Nanobody mutations against a Rummeliibacillus glycerophosphodiester phosphodiesterase

Target sequence: MFRPLVFAHRGASAYALENSIDAFNLALELQADGIELDIQTTKDHIPIVVHDYNLRRLTGRNALVSNLTLEEIEMLKVGKIFIRKFRGPRILTFDEFLSWYSKHKIPLNVELKESFLKDDEALKFTVEKCKDIAGLHFSSFHSELLEKVKKLASNIETALIATKFLNWDRLDQLPFIDTIHANKSRYYKERYLDACLSQRKKCRFYNINGNESYIASPHKAVVGWITDYPEIVRSVQERASSEY

Starting nanobody: EVQLVESGGGLVEAGGSLRLSCVASGLASRLRQMAWFRQVPGQEREFVSHIDLSDGSTYYADSVKGRFTISRDNAKNAMYLQMNELKPDDTAVYYCAARNYFLNTVTGPSQYLFWGQGTQVTVSS

This is the structural model for those sequences.
Amino acid sequence: MFRPLVFAHRGASAYALENSIDAFNLALELQADGIELDIQTTKDHIPIVVHDYNLRRLTGRNALVSNLTLEEIEMLKVGKIFIRKFRGPRILTFDEFLSWYSKHKIPLNVELKESFLKDDEALKFTVEKCKDIAGLHFSSFHSELLEKVKKLASNIETALIATKFLNWDRLDQLPFIDTIHANKSRYYKERYLDACLSQRKKCRFYNINGNESYIASPHKAVVGWITDYPEIVRSVQERASSEY
Amino acid sequence: EVQLVESGGGLVEAGGSLRLSCVASGLASRLRQMAWFRQVPGQEREFVSHIDLSDGSTYYADSVKGRFTISRDNAKNAMYLQMNELKPDDTAVYYCAARNYFLNTVTGPSQYLFWGQGTQVTVSS
């Protein structure tokens, strides 16, 4: 029986450093179905695996990713701001992630950050590297970026991350968008889910933590959960299937 | 990783019926969308029917609408094509195709990753 896939948000990020090999390995150990990660480009156009546009939170360096070269970023260690008594991991390039991924080949959500809107060459290379990867989808807040992805490779699933400006009654006007990603608190409601189903769009929900009543009995439009707690969400799914 | 095996082809008189089966193995639980295509020698593969495994929704080529029914058995990792009111024009090799992602566009053979080896359907007049 089909169930929504559980994607580990930036890896198993409740327990390990977000967007790191350790978090991705832990996601596998905790039996997540797939992984979600974020990529953006450096000043010298290299995709790297990091969520924030400014590196202060993760490295202590108050600088935008778009203003640093890969070489400058490779000098940074990720870790707690107050404790620098050990050498933490470096920020991954997307190529380094793909090397890890080639050994595991699980469902994959790659979020394309805003920098790709202004970096057509990096987008083209990224899409070229990904177009033959089974089970990969790109997500973004930027529908224009997903349209560019679709023009480069019609076989890649694109997911629009919903904002308050999305017209849920006219999802038919988004032919370059295959799925919707949405905040559970705002959009897990019958109106929006029925709109997806009737217009042949599927939904994935983020900020899922395992205590949501609908995990056990999801709406038919739901095809994925994005969570920092993949083992908790999976355990709720397993209990629901065995009790019935 | 995913293997698809078609069966159920054969020779049938015009107006008759056949049921094609496609059984998936390997990482079949990751499949999301499946389709039937058909091919006459010397021609490109033609879309026949599509099913979304997550919600059971279906889509048909106009040439088979009302005569063919696609269905699934999630427990067996199987997809079926019930073909009724068969016509000589339905003669072709029928291929099962699948993908482990969601796309809105269902008719393009280049958009499917996994393919069976095909089963021959021959409709005599």
């Amino acid at each position: 029986m089909f169930r929504p896939l559980v994607f580990a948000h930036r890896g198993a990020s409740a327990y390990a450093l977000e967007n790191s090999i350790d978090a991705f390995n832990l996601a596998l150990e905790l039996q997540a179905d797939g992984i979600e990660l974020d990529i953006q480009t450096t000043k010298d156009h290299i995709p790297i695996v990091v969520h924030d546009y400014n590196l202060r939170r993760l490295t202590g360096r108050n600088a935008l990713v778009s203003n640093l070269t890969l070489e400058e970023i490779e000098m940074l260690k990720v870790g707690k701001i107050f404790i620098r008594k050990f050498r933490g991991p470096r920020i991954l390039t997307f190529d380094e992630f793909l090397s890890w991924y080639s050994k595991h080949k699980i469902p994959l959500n790659v979020e394309l950050k805003e920098s790709f809107l202004k970096d057509d060459e990096a987008l083209k290379f990224t899409v070229e590297k990904c177009k033959d990867i089974a089970g990969l989808h790109f997500s973004s807040f930027h529908s224009e970026l997903l349209e560019k992805v679709k023009k480069l490779a019609s076989n890649i699933e694109t997911a629009l991350i919903a904002t308050k400006f999305l017209n849920w009654d006219r999802l038919d006007q988004l032919p370059f968008i295959d799925t919707i990603h949405a905040n559970k608190s705002r959009y897990y409601k019958e109106r929006y889910l029925d709109a997806c189903l009737s217009q042949r769009k599927k939904c994935r929900f983020y900020n899922i933590n395992g205590n949501e009543s609908y995990i056990a009995s999801p709406h038919k439009a739901v095809v994925g959960w994005i969570t920092d707690y993949p083992e908790i969400v999976r355990s709720v799914q397993e209990r629901a299937s065995s009790e019935y | 990783e995913v293997q698809l095996v078609e069966s159920g082809g054969g020779l049938v008189e015009a107006g008759g019926s056949l049921r094609l089966s496609c059984v998936a193995s390997g990482l079949a639980s990751r499949l999301r969308q499946m389709a039937w295509f058909r091919q006459v020698p010397g021609q490109e593969r033609e879309f026949v029917s599509h099913i979304d495994l997550s919600d059971g929704s279906t889509y048909y080529a106009d040439s088979v609408k009302g005569r063919f029914t696609i269905s699934r058995d999630n427990a067996k990792n199987a997809m079926y094509l019930q073909m009724n009111e068969l016509k000589p024009d339905d003669t072709a090799v029928y291929y099962c195709a699948a993908r482990n992602y969601f796309l809105n566009t269902v008719t393009g053979p280049s958009q499917y990753l996994f393919w069976g080896q095909g089963t021959q359907v021959t409709v005599s007049s």

The site on this phosphodiesterase is made mostly of loops and strands. The nanobody's CDR1 lies against target Phe2, Leu5 and Lys105 to Pro107, CDR2 reaches Leu197 and Lys202, and CDR3 covers a patch around Glu157 and Asp178. Both chains are numbered sequentially, without an antibody numbering scheme.

All structures and binding outcomes here come from computation, not measurement. Each trial mutates the template, meaning the best nanobody so far, and is compared with it.

Trial 1 changes Arg30 to Ser in CDR1. The arginine hydrogen bonds to the backbone of target Lys105 and rests against Ile106 and Pro107. Versus the template, the variant is predicted to bind worse, and it is dropped. Ser30 makes no lasting contact, probably because it is too short to reach that loop from the starting pose. Elsewhere, nanobody Asp55 gains contact with target Lys220, while Phe102 loses target Thr179.

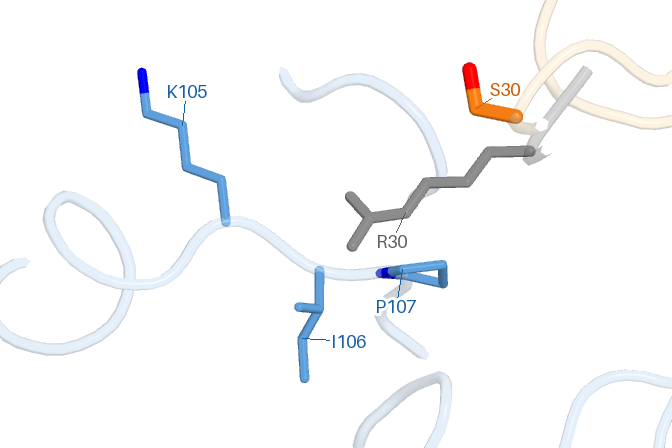
Arg30 to Ser beside target Lys105, Ile106 and Pro107, with the old side chain gray, the new one orange and target residues blue. Throughout, dashed lines are the polar contacts of just the one model drawn; the text goes by what most predictions agree on, which may be fewer bonds.

Trial 2 makes two CDR2 mutations, Leu53 to Tyr and Asp55 to Arg. Leu53 only grazes target Phe2, while Asp55 lies against Leu197 and forms a salt bridge with Lys202. The prediction is a far looser binder, so neither is kept. No reliable pose emerges. A long, positive arginine may fit poorly beside the target's lysine, though the tyrosine could also be responsible.

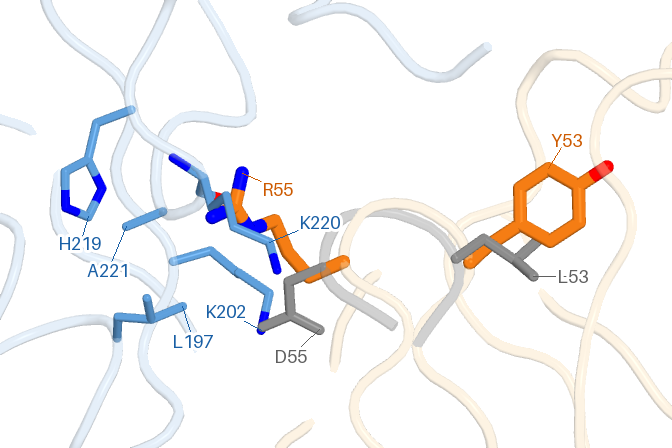
Leu53 to Tyr and Asp55 to Arg, laid onto the template's pose near target Leu197, Lys202 and Lys220.

Trial 3 changes Arg30 to Ala, again replacing the side chain that reaches target Lys105, Ile106 and Pro107. Modelled recognition of the target is poorer, and the template stays. Like serine, alanine finds no stable partner, which suggests that reach matters here as long as the nanobody sits in this pose.

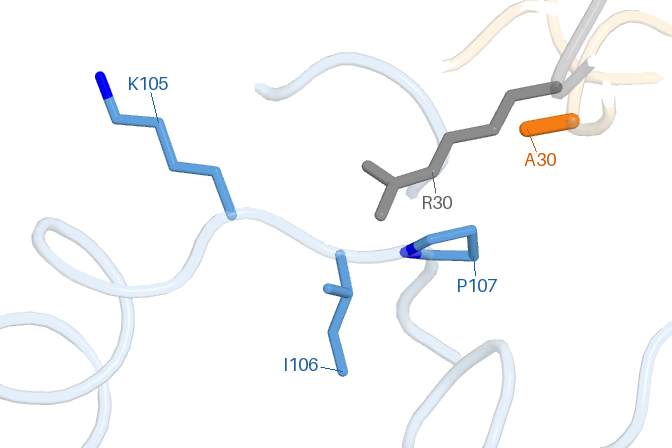
Arg30 to Ala, with target Lys105, Ile106 and Pro107.

Trial 4 combines Arg32 to Tyr in CDR1 with Asp55 to Tyr. Arg32 lies against target Phe2 and Leu5, and Asp55 meets Leu197 and Lys202. Against the template, the pair is predicted to bind far worse and is discarded. The complex cannot be modelled with confidence. Either rigid ring might crowd the interface, and their effects cannot be separated.

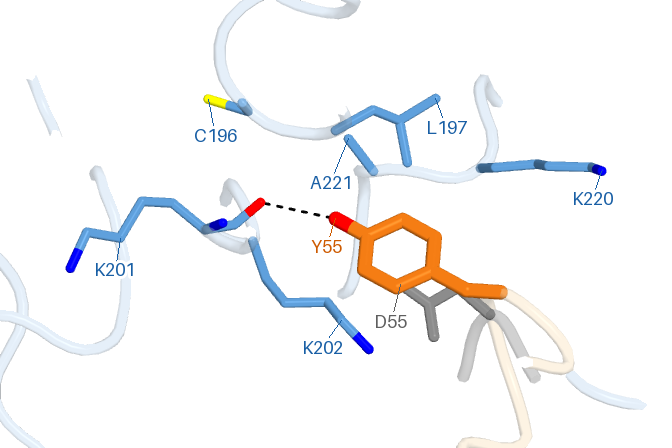
Asp55 to Tyr, with target Leu197, Lys202, Lys220 and their neighbors.

Trial 5 changes Arg32 to Lys, at the contact with target Phe2 and Leu5. The result is a binder expected to be looser than the template, which is retained. Lys32 still touches Phe2 but loses Leu5. Keeping the positive charge is not enough, so the shape of the side chain's tip probably matters on this hydrophobic patch.

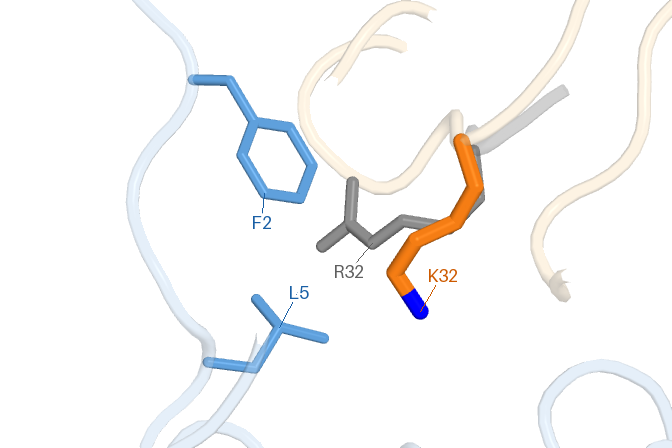
Arg32 to Lys, with target Phe2 and Leu5.

Trial 6 pairs Leu53 to Asp with Phe102 to Tyr in CDR3. Leu53 brushes target Phe2. Phe102 sits against target Glu157, Thr179, Lys202 and Val223, and its backbone hydrogen bonds to Glu157. Predicted recognition is about the same, and neither mutation is adopted. Asp53 contacts Phe2, and Tyr102 keeps the ring's partners except Thr179. Nanobody Ser54 gains a hydrogen bond to target Lys202, while Arg30 loses its bond to target Lys105, so gains and losses may cancel.

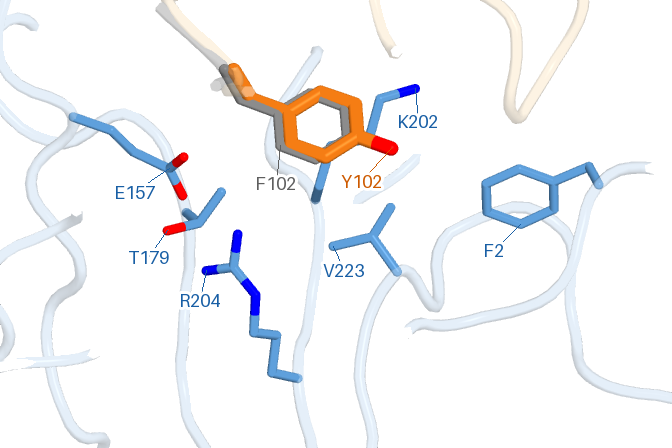
Phe102 to Tyr among target Phe2, Glu157, Thr179, Lys202, Arg204 and Val223.

Trial 7 changes Ser54 to Ile in CDR2 and Gln111 to Asn in CDR3. Ser54 touches target Phe2, and Gln111 hydrogen bonds to the backbone of target Ser154. Compared with the template, computed binding is far worse, and both are dropped. There is no dependable pose to inspect. The branched isoleucine may need too much room, or the shorter asparagine may miss its partner.

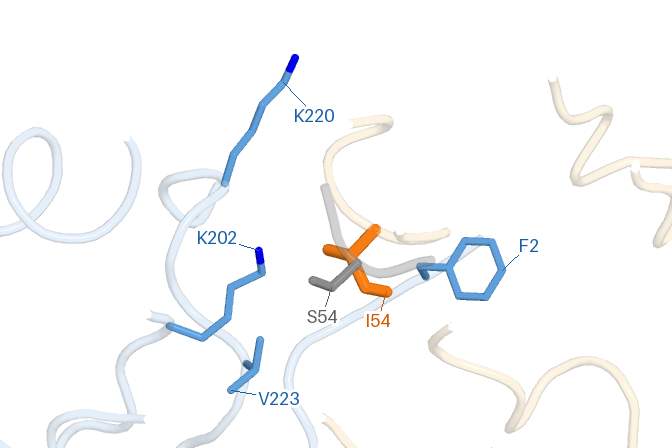
Ser54 to Ile, with target Phe2, Lys202, Lys220 and Val223.

Trial 8 changes Leu53 to Val and Thr58 to Tyr, both in CDR2. Leu53 skims target Phe2, and Thr58 has no regular partner. This binder is predicted to be looser, so the template stands. Val53 still skims Phe2 and Tyr58 stays off the target, leaving the loss unexplained by the contacts.

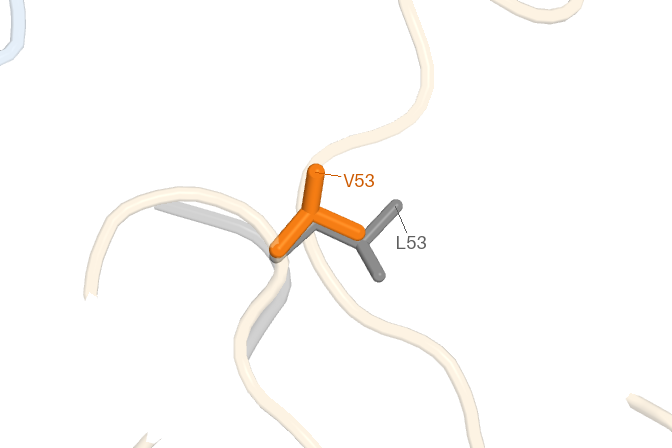
Leu53 to Val, with no target residue close enough to be drawn.

Trial 9 changes Asn104 to Arg in CDR3. The asparagine hydrogen bonds to the backbone of target Ile177, rests on Asp178 and bonds to that aspartate through its own backbone. Modelled recognition is far poorer, and the mutation is rejected. No trustworthy pose results. Although arginine could pair with an aspartate in principle, this spot seems to suit a compact polar side chain.

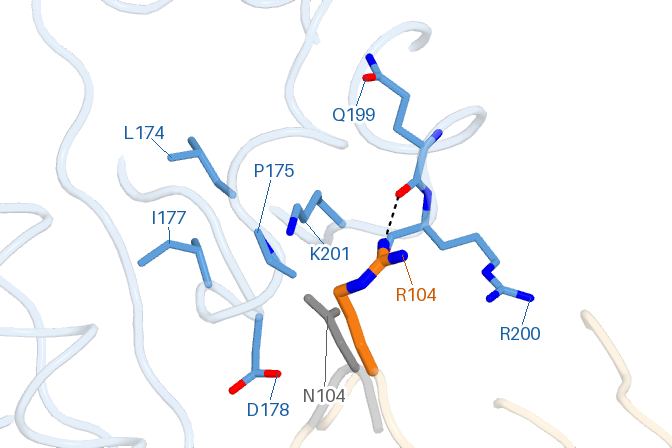
Arg replacing Asn104, near target Ile177, Asp178 and surrounding residues.

Trial 10 changes Leu103 to His in CDR3, where the leucine lies against target Asn155, Glu157 and Asp178. Versus the template, it is predicted to bind far worse and is not kept. The pose becomes uncertain. A rigid imidazole ring may be hard to accommodate so close to these target residues.

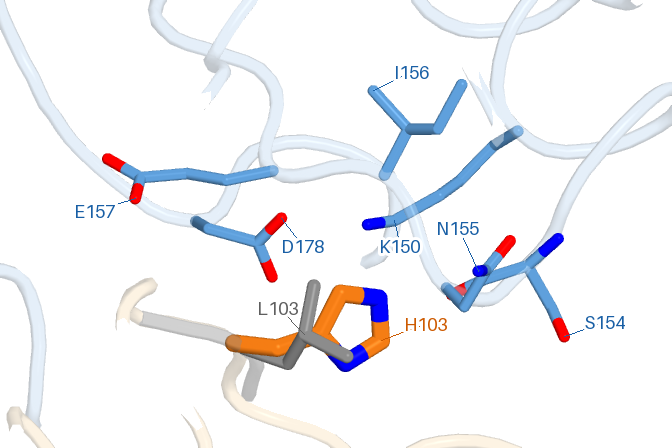
Leu103 to His, laid onto the template's pose near target Asn155, Glu157 and Asp178.

Trial 11 changes Ser57 to Asn and Tyr59 to His, two CDR2 positions that only brush target Arg200. The binder is expected to be on par with the template, which remains in place. Asn57 is still marginal, whereas His59 rests on Arg200 and hydrogen bonds to it. A bond at the edge of the site may add little because water competes for it.

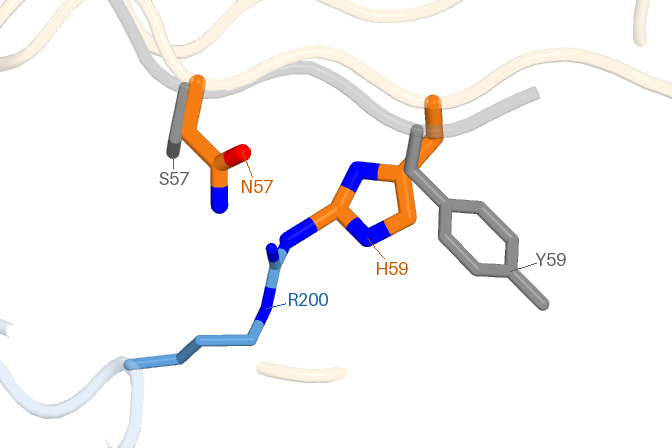
Ser57 to Asn and Tyr59 to His, with target Arg200.

Trial 12 combines Arg30 to Ser with Arg32 to Gln. Arg30 holds the target's Lys105 to Pro107 loop, and Arg32 covers Phe2 and Leu5. Predicted recognition is better, and this variant becomes the template. The pose shifts, leaving Ser30 just touching target Arg3 and Leu5. Gln32 keeps Phe2 and Leu5 and adds a hydrogen bond to the Arg3 backbone. Nanobody Ser29 pairs its backbone with those of target Phe2 and Arg3, and Met34 meets target Met1. In CDR3, Asn100 lets go of target Ala134 and Gly135, and Phe102 loses its hydrogen bond to Glu157.

The likely gain is a closer fit to the target's N-terminal segment, perhaps eased by removing positive charge near Arg3. Ser30 alone was predicted to hurt, so Gln32 makes the difference in that background, but whether glutamine needs the serine is untested.

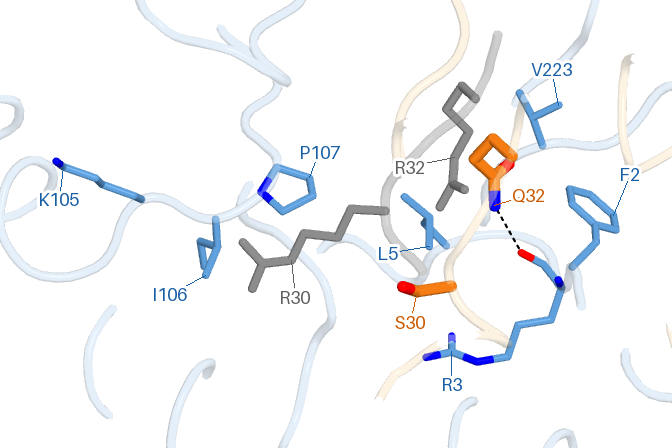
Arg30 to Ser and Arg32 to Gln, with target Phe2, Arg3, Leu5, Lys105 to Pro107 and Val223.

Trial 13 changes Thr105 to Asp in CDR3, where the threonine grazes target Ser154. Against the new template, computed binding is worse, and the mutation is dropped. Asp105 has no consistent partner. Nanobody Leu103 gains contact with target Asn155, and the Asn104 backbone bonds to Asp178, while Ser29 and framework Asn74 lose hydrogen bonds to target Phe2 and Met1. Negative charge may be unwelcome near the target's Glu157 and Asp178, but the contacts do not settle this.

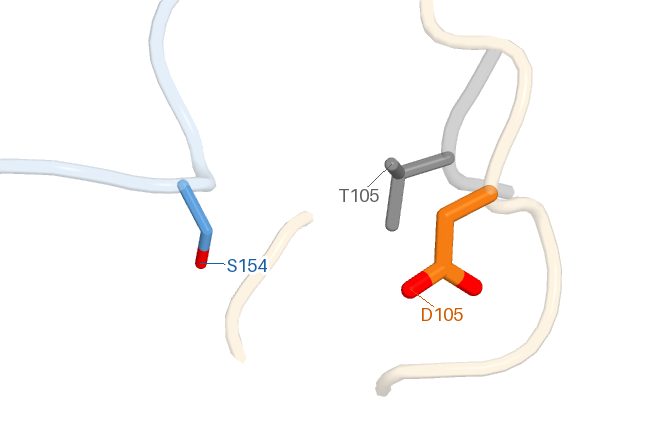
Thr105 to Asp, with target Ser154.

Trial 14 changes Leu103 to Gly. In the shifted pose, the leucine rests on target Glu157 alone. The binder is predicted to be tighter and becomes the template. Gly103 makes no steady contact, but neighboring Phe102 now lies against Glu157. Asn104 stops resting on target Asp178, and the Ser29 and Asn74 bonds to target Phe2 and Met1 are lost here too, so those losses need not be harmful. Removing bulk probably lets CDR3 settle against this polar surface, which fits the earlier result with histidine.

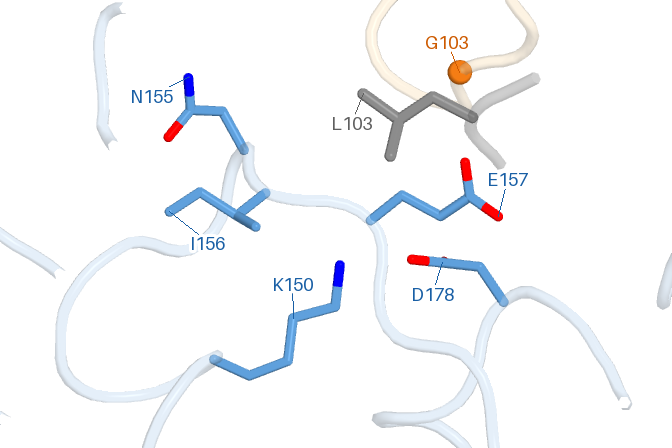
Leu103 to Gly, with target Lys150, Asn155, Ile156, Glu157 and Asp178.

Trial 15 changes Ser30 to Gly and Asp55 to Ser. Ser30 lightly touches target Arg3, Leu5 and Asp33, while Asp55 contacts Leu197 and pairs with Lys202. Modelled recognition is essentially intact, and the template is unchanged. Gly30 and nanobody Leu31 form backbone hydrogen bonds with the backbone of target Met1, while Ser29 stops resting on Arg3. Ser55 gives up the salt bridge and only skims Leu197, Lys202 and Lys220. Either the new bonds compensate or that bridge contributes little.

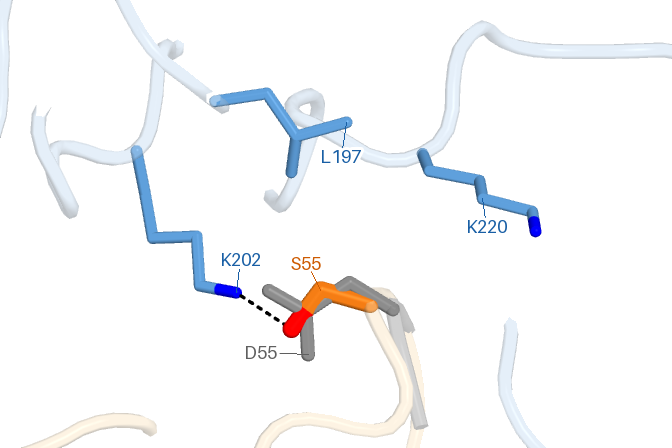
Asp55 to Ser, with target Leu197, Lys202 and Lys220.

The best design overall carries Arg30 to Ser, Arg32 to Gln and Leu103 to Gly. It is predicted to bind far better than the starting nanobody, with a confidently modelled interface.

Final nanobody: EVQLVESGGGLVEAGGSLRLSCVASGLASSLQQMAWFRQVPGQEREFVSHIDLSDGSTYYADSVKGRFTISRDNAKNAMYLQMNELKPDDTAVYYCAARNYFGNTVTGPSQYLFWGQGTQVTVSS

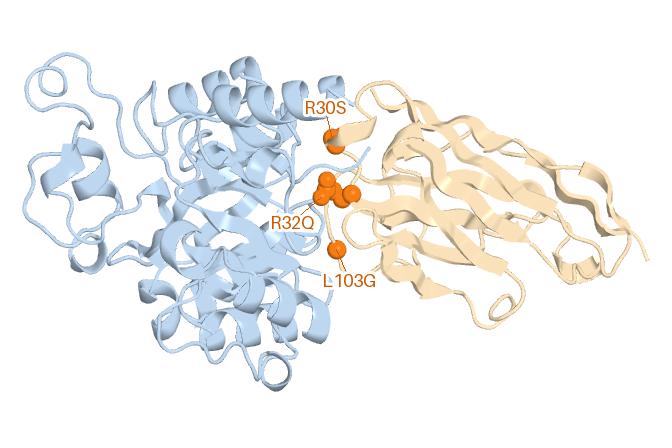
The final complex, with the target pale blue, the nanobody pale orange and side chains that differ from the start as orange spheres.

The predictions favor a binder that fits closely along the target's N-terminal segment. Nanobody Gln32 offers a neutral side chain that covers target Phe2 and Leu5 and bonds to the Arg3 backbone, with a small residue at position 30 as its companion. Ser29 hydrogen bonds to Arg3, while Met34, Leu53 and framework Asn74 and Asn77 gather around target Met1.

In CDR2, they favor short polar side chains near target Lys202: Asp52 and Asp55 form salt bridges and Ser54 a hydrogen bond, although a variant with Ser55 is tolerated. In CDR3, they favor Tyr101 against target Ala134 and Gly135, an aromatic ring at 102 against Glu157 and Lys202, glycine at 103, and a compact asparagine at 104 bonding to Asp178.

The predictions disfavor shortening nanobody Arg30 while Arg32 remains, and placing lysine at 32, histidine at 103, arginine at 104 or aspartate at 105. Bulky residues at 54 and 55 also look risky, though they were tried only alongside other mutations.